A helical minibinder against an archease domain protein

The starting design was a 90-residue minibinder that laid its first and fourth helices against an archease domain-containing protein from Methanomicrobiales.

Target sequence: MSFEELDHTADVLMRVRGATLSEVFSDAGRAMFHVMYGPCEDRGIARQITLEAEDLESLLIDYLSELLFITDAENLVFCTFDVDLQGTRLSAVVRGEPFDPARHAGGTLIKGISYFGLEIVKEEDAYVVDIIFDI

Starting design: SIEREAKNLRAIYRAKAKVLLRVFKVWAEEDGESFDDIIEDLEDIIDEVDSLGNAEETARFKGSGVDELFDEIFDALMEQHERRWRRRNR

Modelled complex:
Amino acid sequence: MSFEELDHTADVLMRVRGATLSEVFSDAGRAMFHVMYGPCEDRGIARQITLEAEDLESLLIDYLSELLFITDAENLVFCTFDVDLQGTRLSAVVRGEPFDPARHAGGTLIKGISYFGLEIVKEEDAYVVDIIFDI
Amino acid sequence: SIEREAKNLRAIYRAKAKVLLRVFKVWAEEDGESFDDIIEDLEDIIDEVDSLGNAEETARFKGSGVDELFDEIFDALMEQHERRWRRRNR
């Protein structure tokens, strides 16, 4: 009998596209939580986030890292991400529910967000960013 | 460039360690549990990363076993999630 486990450690690459930068940040948070937990309903849990950074890419990393902190520390799952950007200043309200193993345990641990290749690109009518989640 | 890639790697390590540090500090206060060894390791990682000045030093730090240390800390994170869930569902 022989079989070999191949390398199963793979990062997740997600492309996020939005007409505005606020939409890109909102959908980045949505993508991250979809990877981690899958389903989510807004059951009245909300958290506010305020951040500022030197540039938009740093701000995006800081935003996603703050979400990682909150979900791990407080056992919360978010599905609504209302983001307001003023230059490189972010104010957000994120909404969802408490973690429930019956709904959320089949997801993926995200260890961090990679800076490799991270660049928000302006196209004619949209912003695009490719985000690597370290799993 | 090699130096840019090394700077990005230092930023990744710093961010990862800071998120974990904040989580374990919150849990230490809430649960009345000590995570002193994990907290010390994370504080040491941040201090070491902040002292790295170039790609050669960064590569040596990556080769020092820091990725394996992170893996151990993430295992502890997942174990603590399981314990906290069990306590809430008694």

The binder's first helix ran from the target loop bearing S114, Y115 and F116 to the target helix spanning S65 to A73. Its fourth helix met target K111, L109, D72 and P101. All structures and changes in binding described here were computed from models of the interface, not measured.

The first mutant, A15W, enlarged a first-helix alanine that only grazed target S65. Compared with the starting design, it was predicted to reduce affinity greatly. The tryptophan reached target I61, S65, L68, G112, I113 and Y115, but binder H81 lost a hydrogen bond to target D72. The ring was probably too bulky for so close an approach.

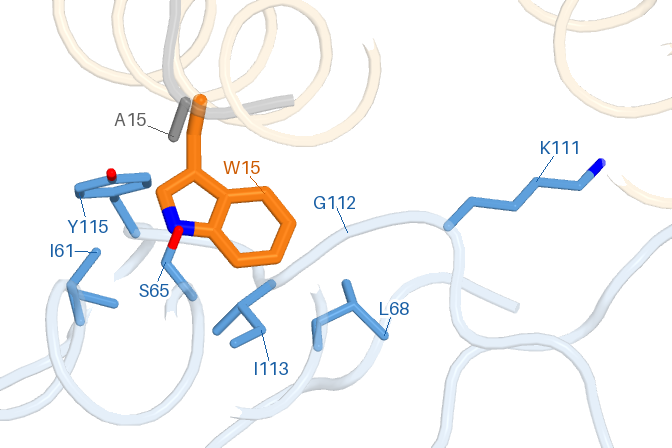
A15W near target I61, S65, L68 and Y115, with the old side chain gray, the new one orange and target residues blue. Here and below, any dashes link polar atoms that lie close in one sampled model; a bond that most other predictions lack is treated as absent in the text.

R22Y replaced a first-helix arginine that formed a salt bridge with target E66 and lay against target F69. Relative to the running best, modelled affinity was sharply lowered. Tyrosine kept only the F69 contact, the binder shifted, and its K16 parted from target D134. A rigid ring may have fitted poorly here.

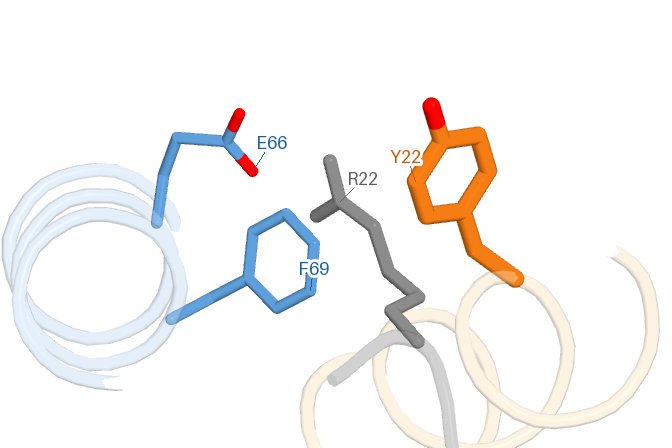
R22Y beside target E66 and F69.

A11K put a lysine where a first-helix alanine touched target Y115. The computed outcome was positive for binding, and the change was carried forward. The lysine formed salt bridges with target E54 and D55 and a hydrogen bond to target S58, suggesting that a longer side chain could use surface beyond alanine's reach.

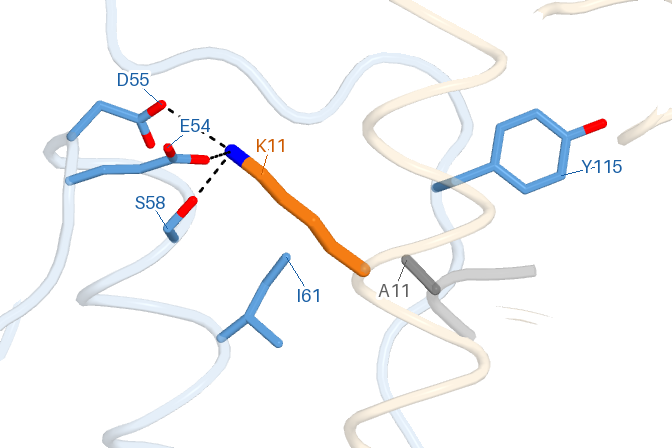
A11K with target E54, D55, S58 and Y115.

V23W altered a first-helix valine seated against target F69 and D72. It was predicted to weaken binding severely. Tryptophan added target L68 to those contacts, but the binder adopted a different pose, probably because the original one had no room for it.

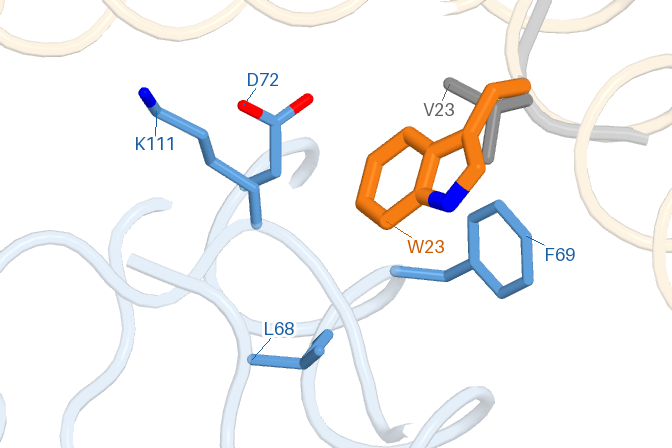
V23W near target L68, F69 and D72, with the old binder laid onto the new pose.

A turn farther along, V26M replaced another valine touching target F69. Expected affinity fell below that of the running best. Methionine met target A73 instead, and binder V23 lost touch with target D72. The compact, branched valine seemed the better partner for F69.

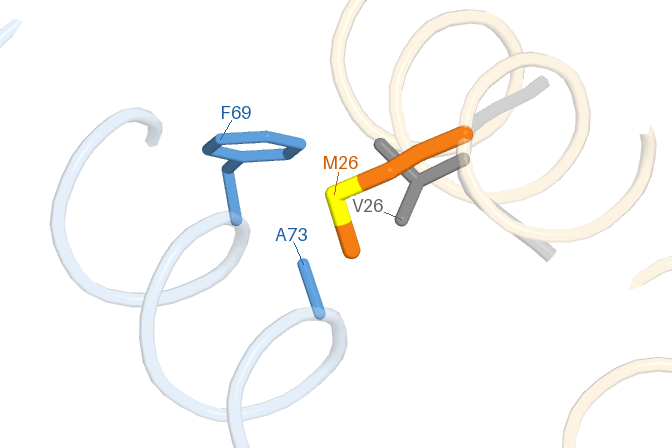
V26M beside target F69 and A73.

In the fourth helix, F74A removed a ring that rested on target L109 and K111. The computed outcome was strongly negative. Alanine still touched K111 but not L109, presumably leaving that hydrophobic side chain less covered.

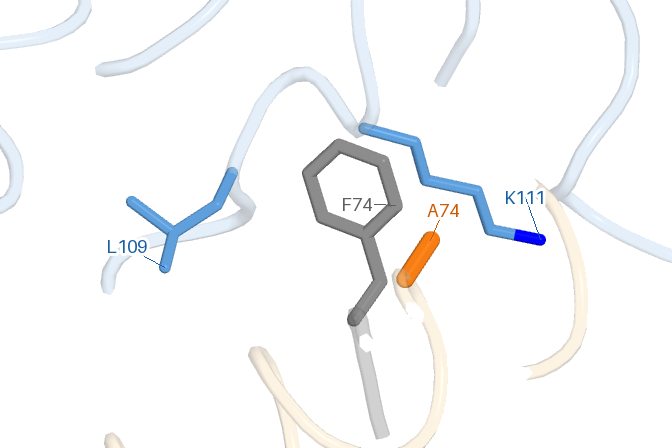
F74A with target L109 and K111.

H81Y exchanged a fourth-helix histidine that was hydrogen-bonded to target D72. Compared with the running best, it was predicted to reduce affinity greatly. Tyrosine bonded to target N75 instead, and the trade suggested that the acidic D72 was the more valuable partner.

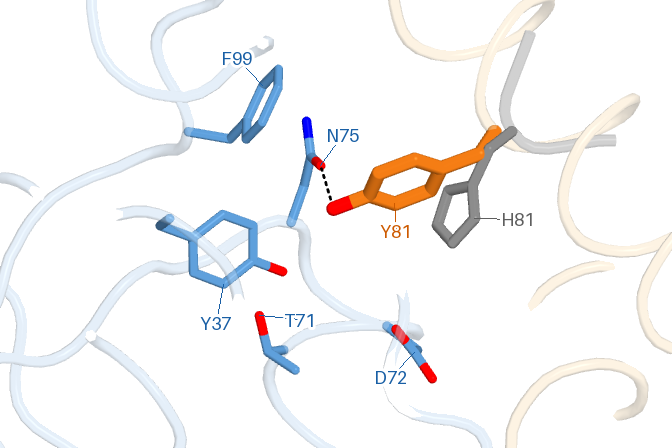
H81Y near target D72, N75 and F99.

F74E placed an acid where the binder's phenylalanine met target L109 and K111. Modelled affinity was much lowered. Glutamate touched K111 without forming a salt bridge and gave up L109, so a complementary charge apparently could not stand in for the ring.

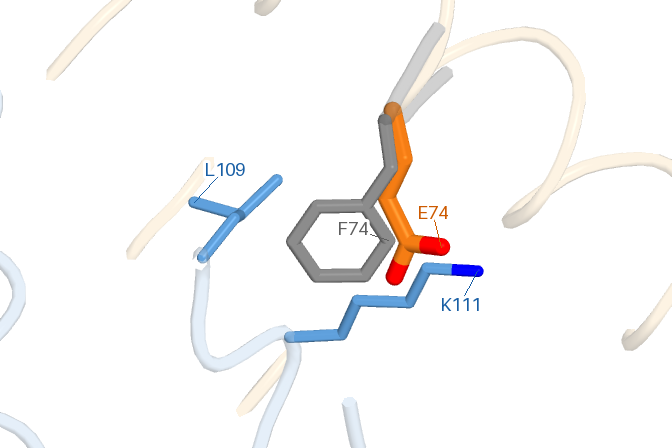
F74E with target L109 and K111.

L9Q replaced a first-helix leucine that, in the running best, touched target Y115. The computed outcome was flat, and leucine stayed. Glutamine made no lasting contact, while binder N8 and K11 met Y115, perhaps compensating. K11 also lost its bonds to target D55 and S58.

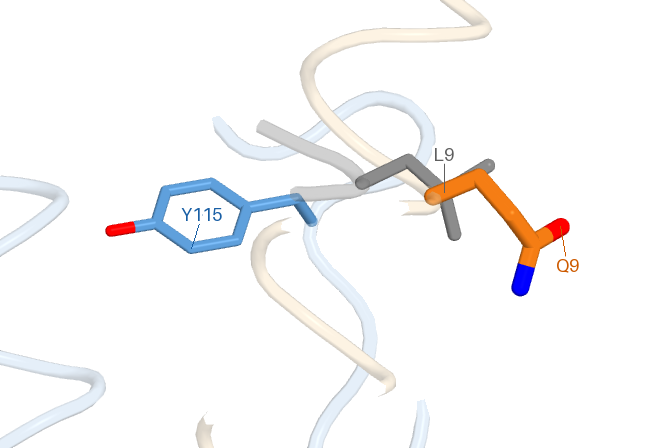
L9Q beside target Y115.

F74Q substituted a neutral amide for the binder's ring over target L109 and K111. It was predicted to weaken binding greatly. Only the K111 contact survived, and binder H81 lost its hydrogen bond to target D72. The cost at this position therefore seemed to come from the missing ring more than from charge.

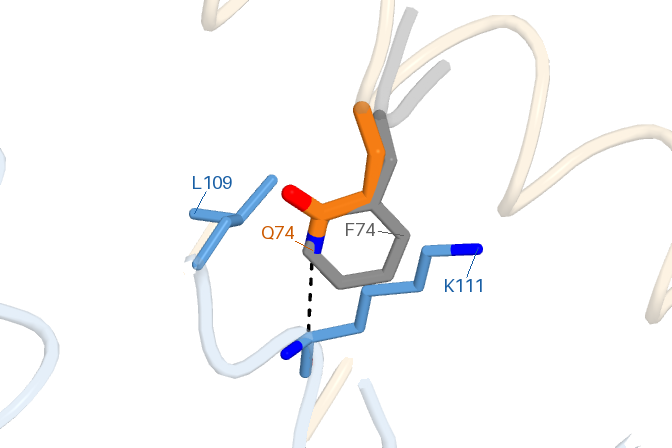
F74Q with target L109 and K111.

R22A shortened the binder arginine that joined target E66 and F69. Relative to the running best, predicted affinity dropped steeply. Alanine still touched F69 but formed no salt bridge. Either the lost charge or the smaller side chain could have been responsible.

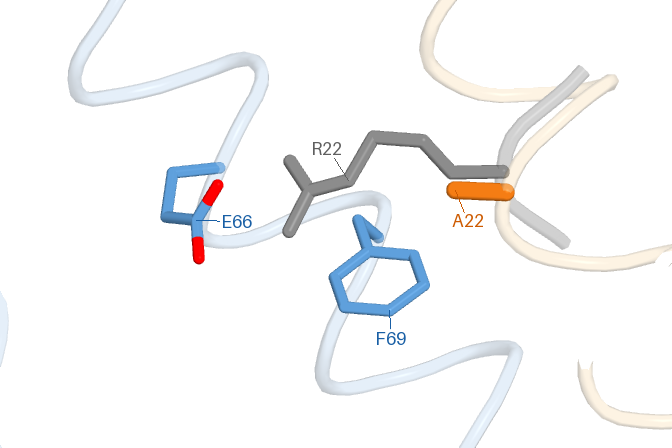
R22A beside target E66 and F69.

H81K put lysine in place of the binder histidine bonded to target D72. The computed outcome was favorable, and H81K joined A11K in the running best. Lysine formed a salt bridge with D72 and a backbone hydrogen bond to target N75. Its charge likely strengthened the pairing that tyrosine had abandoned. Meanwhile, binder K11 left target D55 and S58 and settled against Y115.

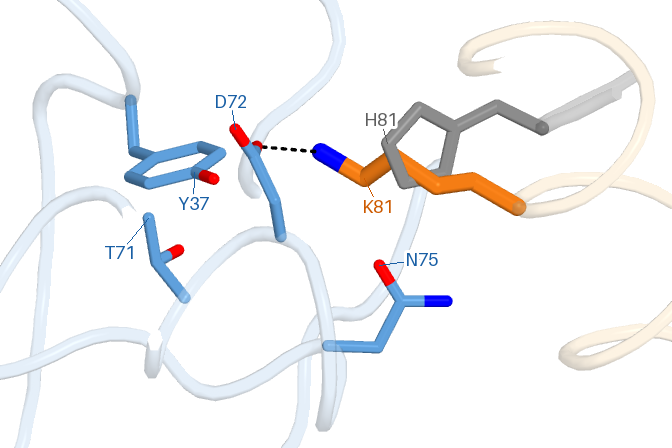
H81K near target Y37, T71, D72 and N75.

F74Y added a hydroxyl to the binder's phenylalanine, which at this stage touched only target K111. It was predicted to preserve affinity and was not adopted. Tyrosine covered target L109 and K111 and hydrogen-bonded to the K111 backbone. An aromatic ring appeared sufficient, with no clear return from the extra bond.

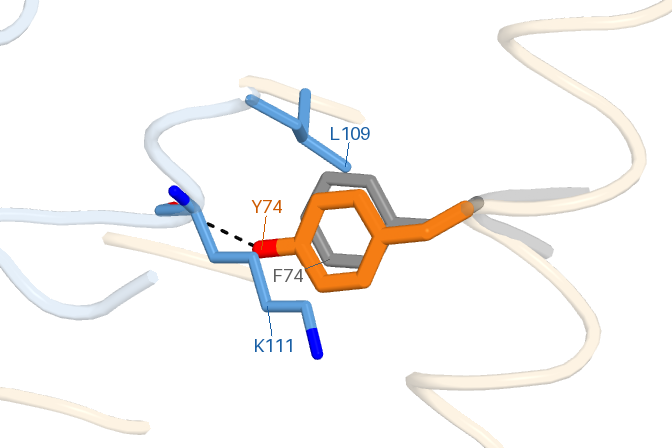
F74Y with target L109 and K111.

K11Y replaced the binder lysine now lying against target Y115. Modelled affinity was neither raised nor lowered, and lysine was retained. Tyrosine made the same contact, which suggested that lysine's advantage over alanine did not depend on charge alone.

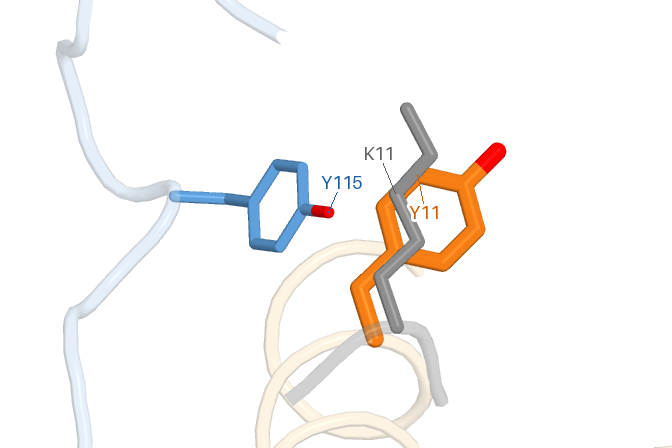
K11Y beside target Y115.

L77N changed a fourth-helix leucine that leaned on target D72. Against the running best, the computed outcome was strongly negative. Asparagine scarcely reached D72. Leucine may have filled space and sheltered the neighboring salt bridge from water, though the contacts alone did not explain so large a loss.

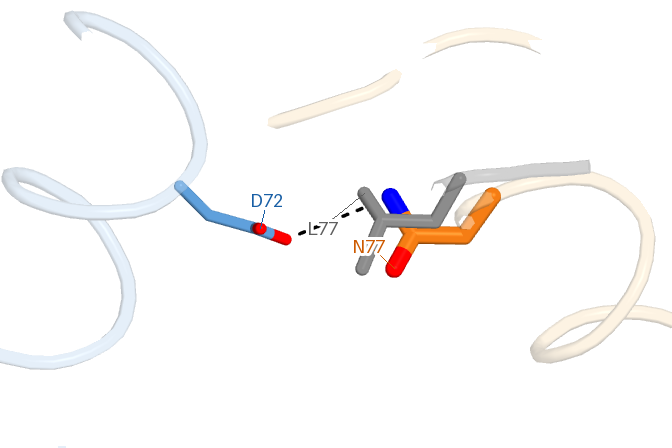
L77N beside target D72.

I12D introduced an acid where a first-helix isoleucine touched target S114 and F116. It was predicted to enhance affinity and was carried forward. Aspartate kept both contacts and added hydrogen bonds to S114 and the backbone of target Y115. The loop's hydroxyl and backbone amide probably suited a carboxylate, despite the aromatic side chains around them.

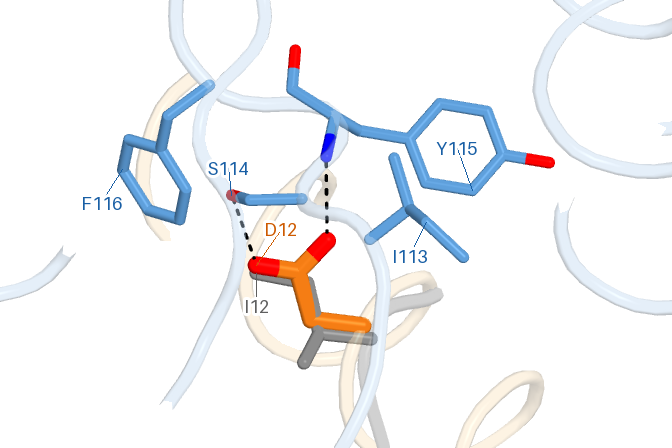
I12D with target I113, S114, Y115 and F116.

R22L exchanged the binder arginine at target E66 and F69 for leucine. Expected affinity was essentially unchanged, and arginine stayed. Leucine lay against F69 without a salt bridge, so the bridge was dispensable, at least in this background. Aliphatic cover of F69 may have mattered more, with alanine too small and tyrosine the wrong shape.

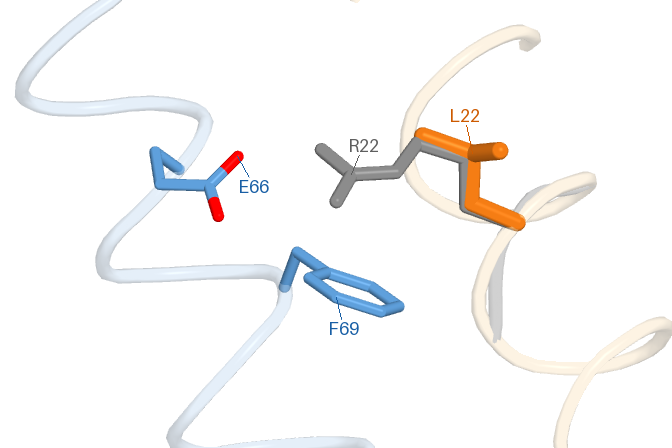
R22L beside target E66 and F69.

I2D altered an isoleucine near the binder's amino terminus that had no persistent contact with the target. The computed outcome was flat, and the change was not kept. Aspartate likewise found no partner, consistent with a position outside the interface.

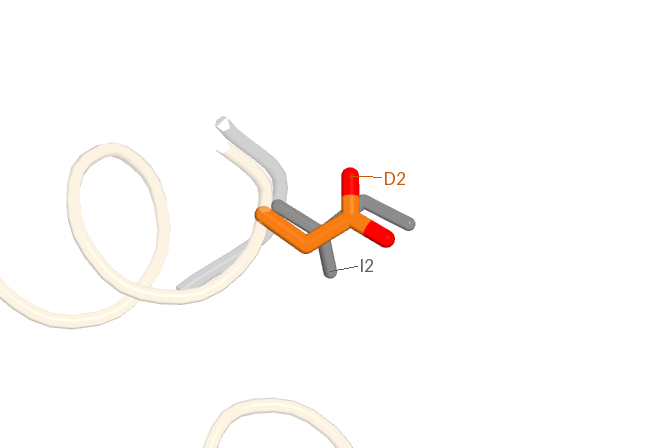
I2D, with no target residue close enough to be drawn.

The best design overall carried A11K/I12D/H81K. It had a confidently modelled interface and was predicted to bind far better than the start.

Final design: SIEREAKNLRKDYRAKAKVLLRVFKVWAEEDGESFDDIIEDLEDIIDEVDSLGNAEETARFKGSGVDELFDEIFDALMEQKERRWRRRNR

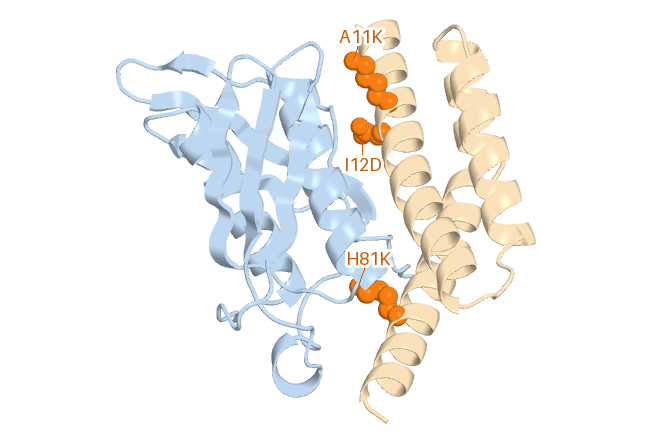
The whole final complex, with the target pale blue, the binder pale orange and the side chains that differ from the start as orange spheres.

The predictions favored a binder that combined closely fitted nonpolar contacts with well-placed polar partners. On the fourth helix, that meant phenylalanine or tyrosine at 74 over target L109 and K111, with leucine at 77 and lysine at 81 against target D72. On the first helix, it meant aspartate at 12 for the target's S114 and Y115 loop, lysine or tyrosine at 11, and arginine or leucine at 22 alongside valines at 23 and 26 around target F69. Binder positions 2 and 9 tolerated the polar changes tried.

The predictions disfavored tryptophan at binder positions 15 and 23, methionine at 26, alanine or tyrosine at 22, loss of the ring at 74, asparagine at 77 and tyrosine at 81. Touching more of the target did not in itself improve predicted binding, which seemed to depend on each side chain suiting both the space and the chemistry it faced.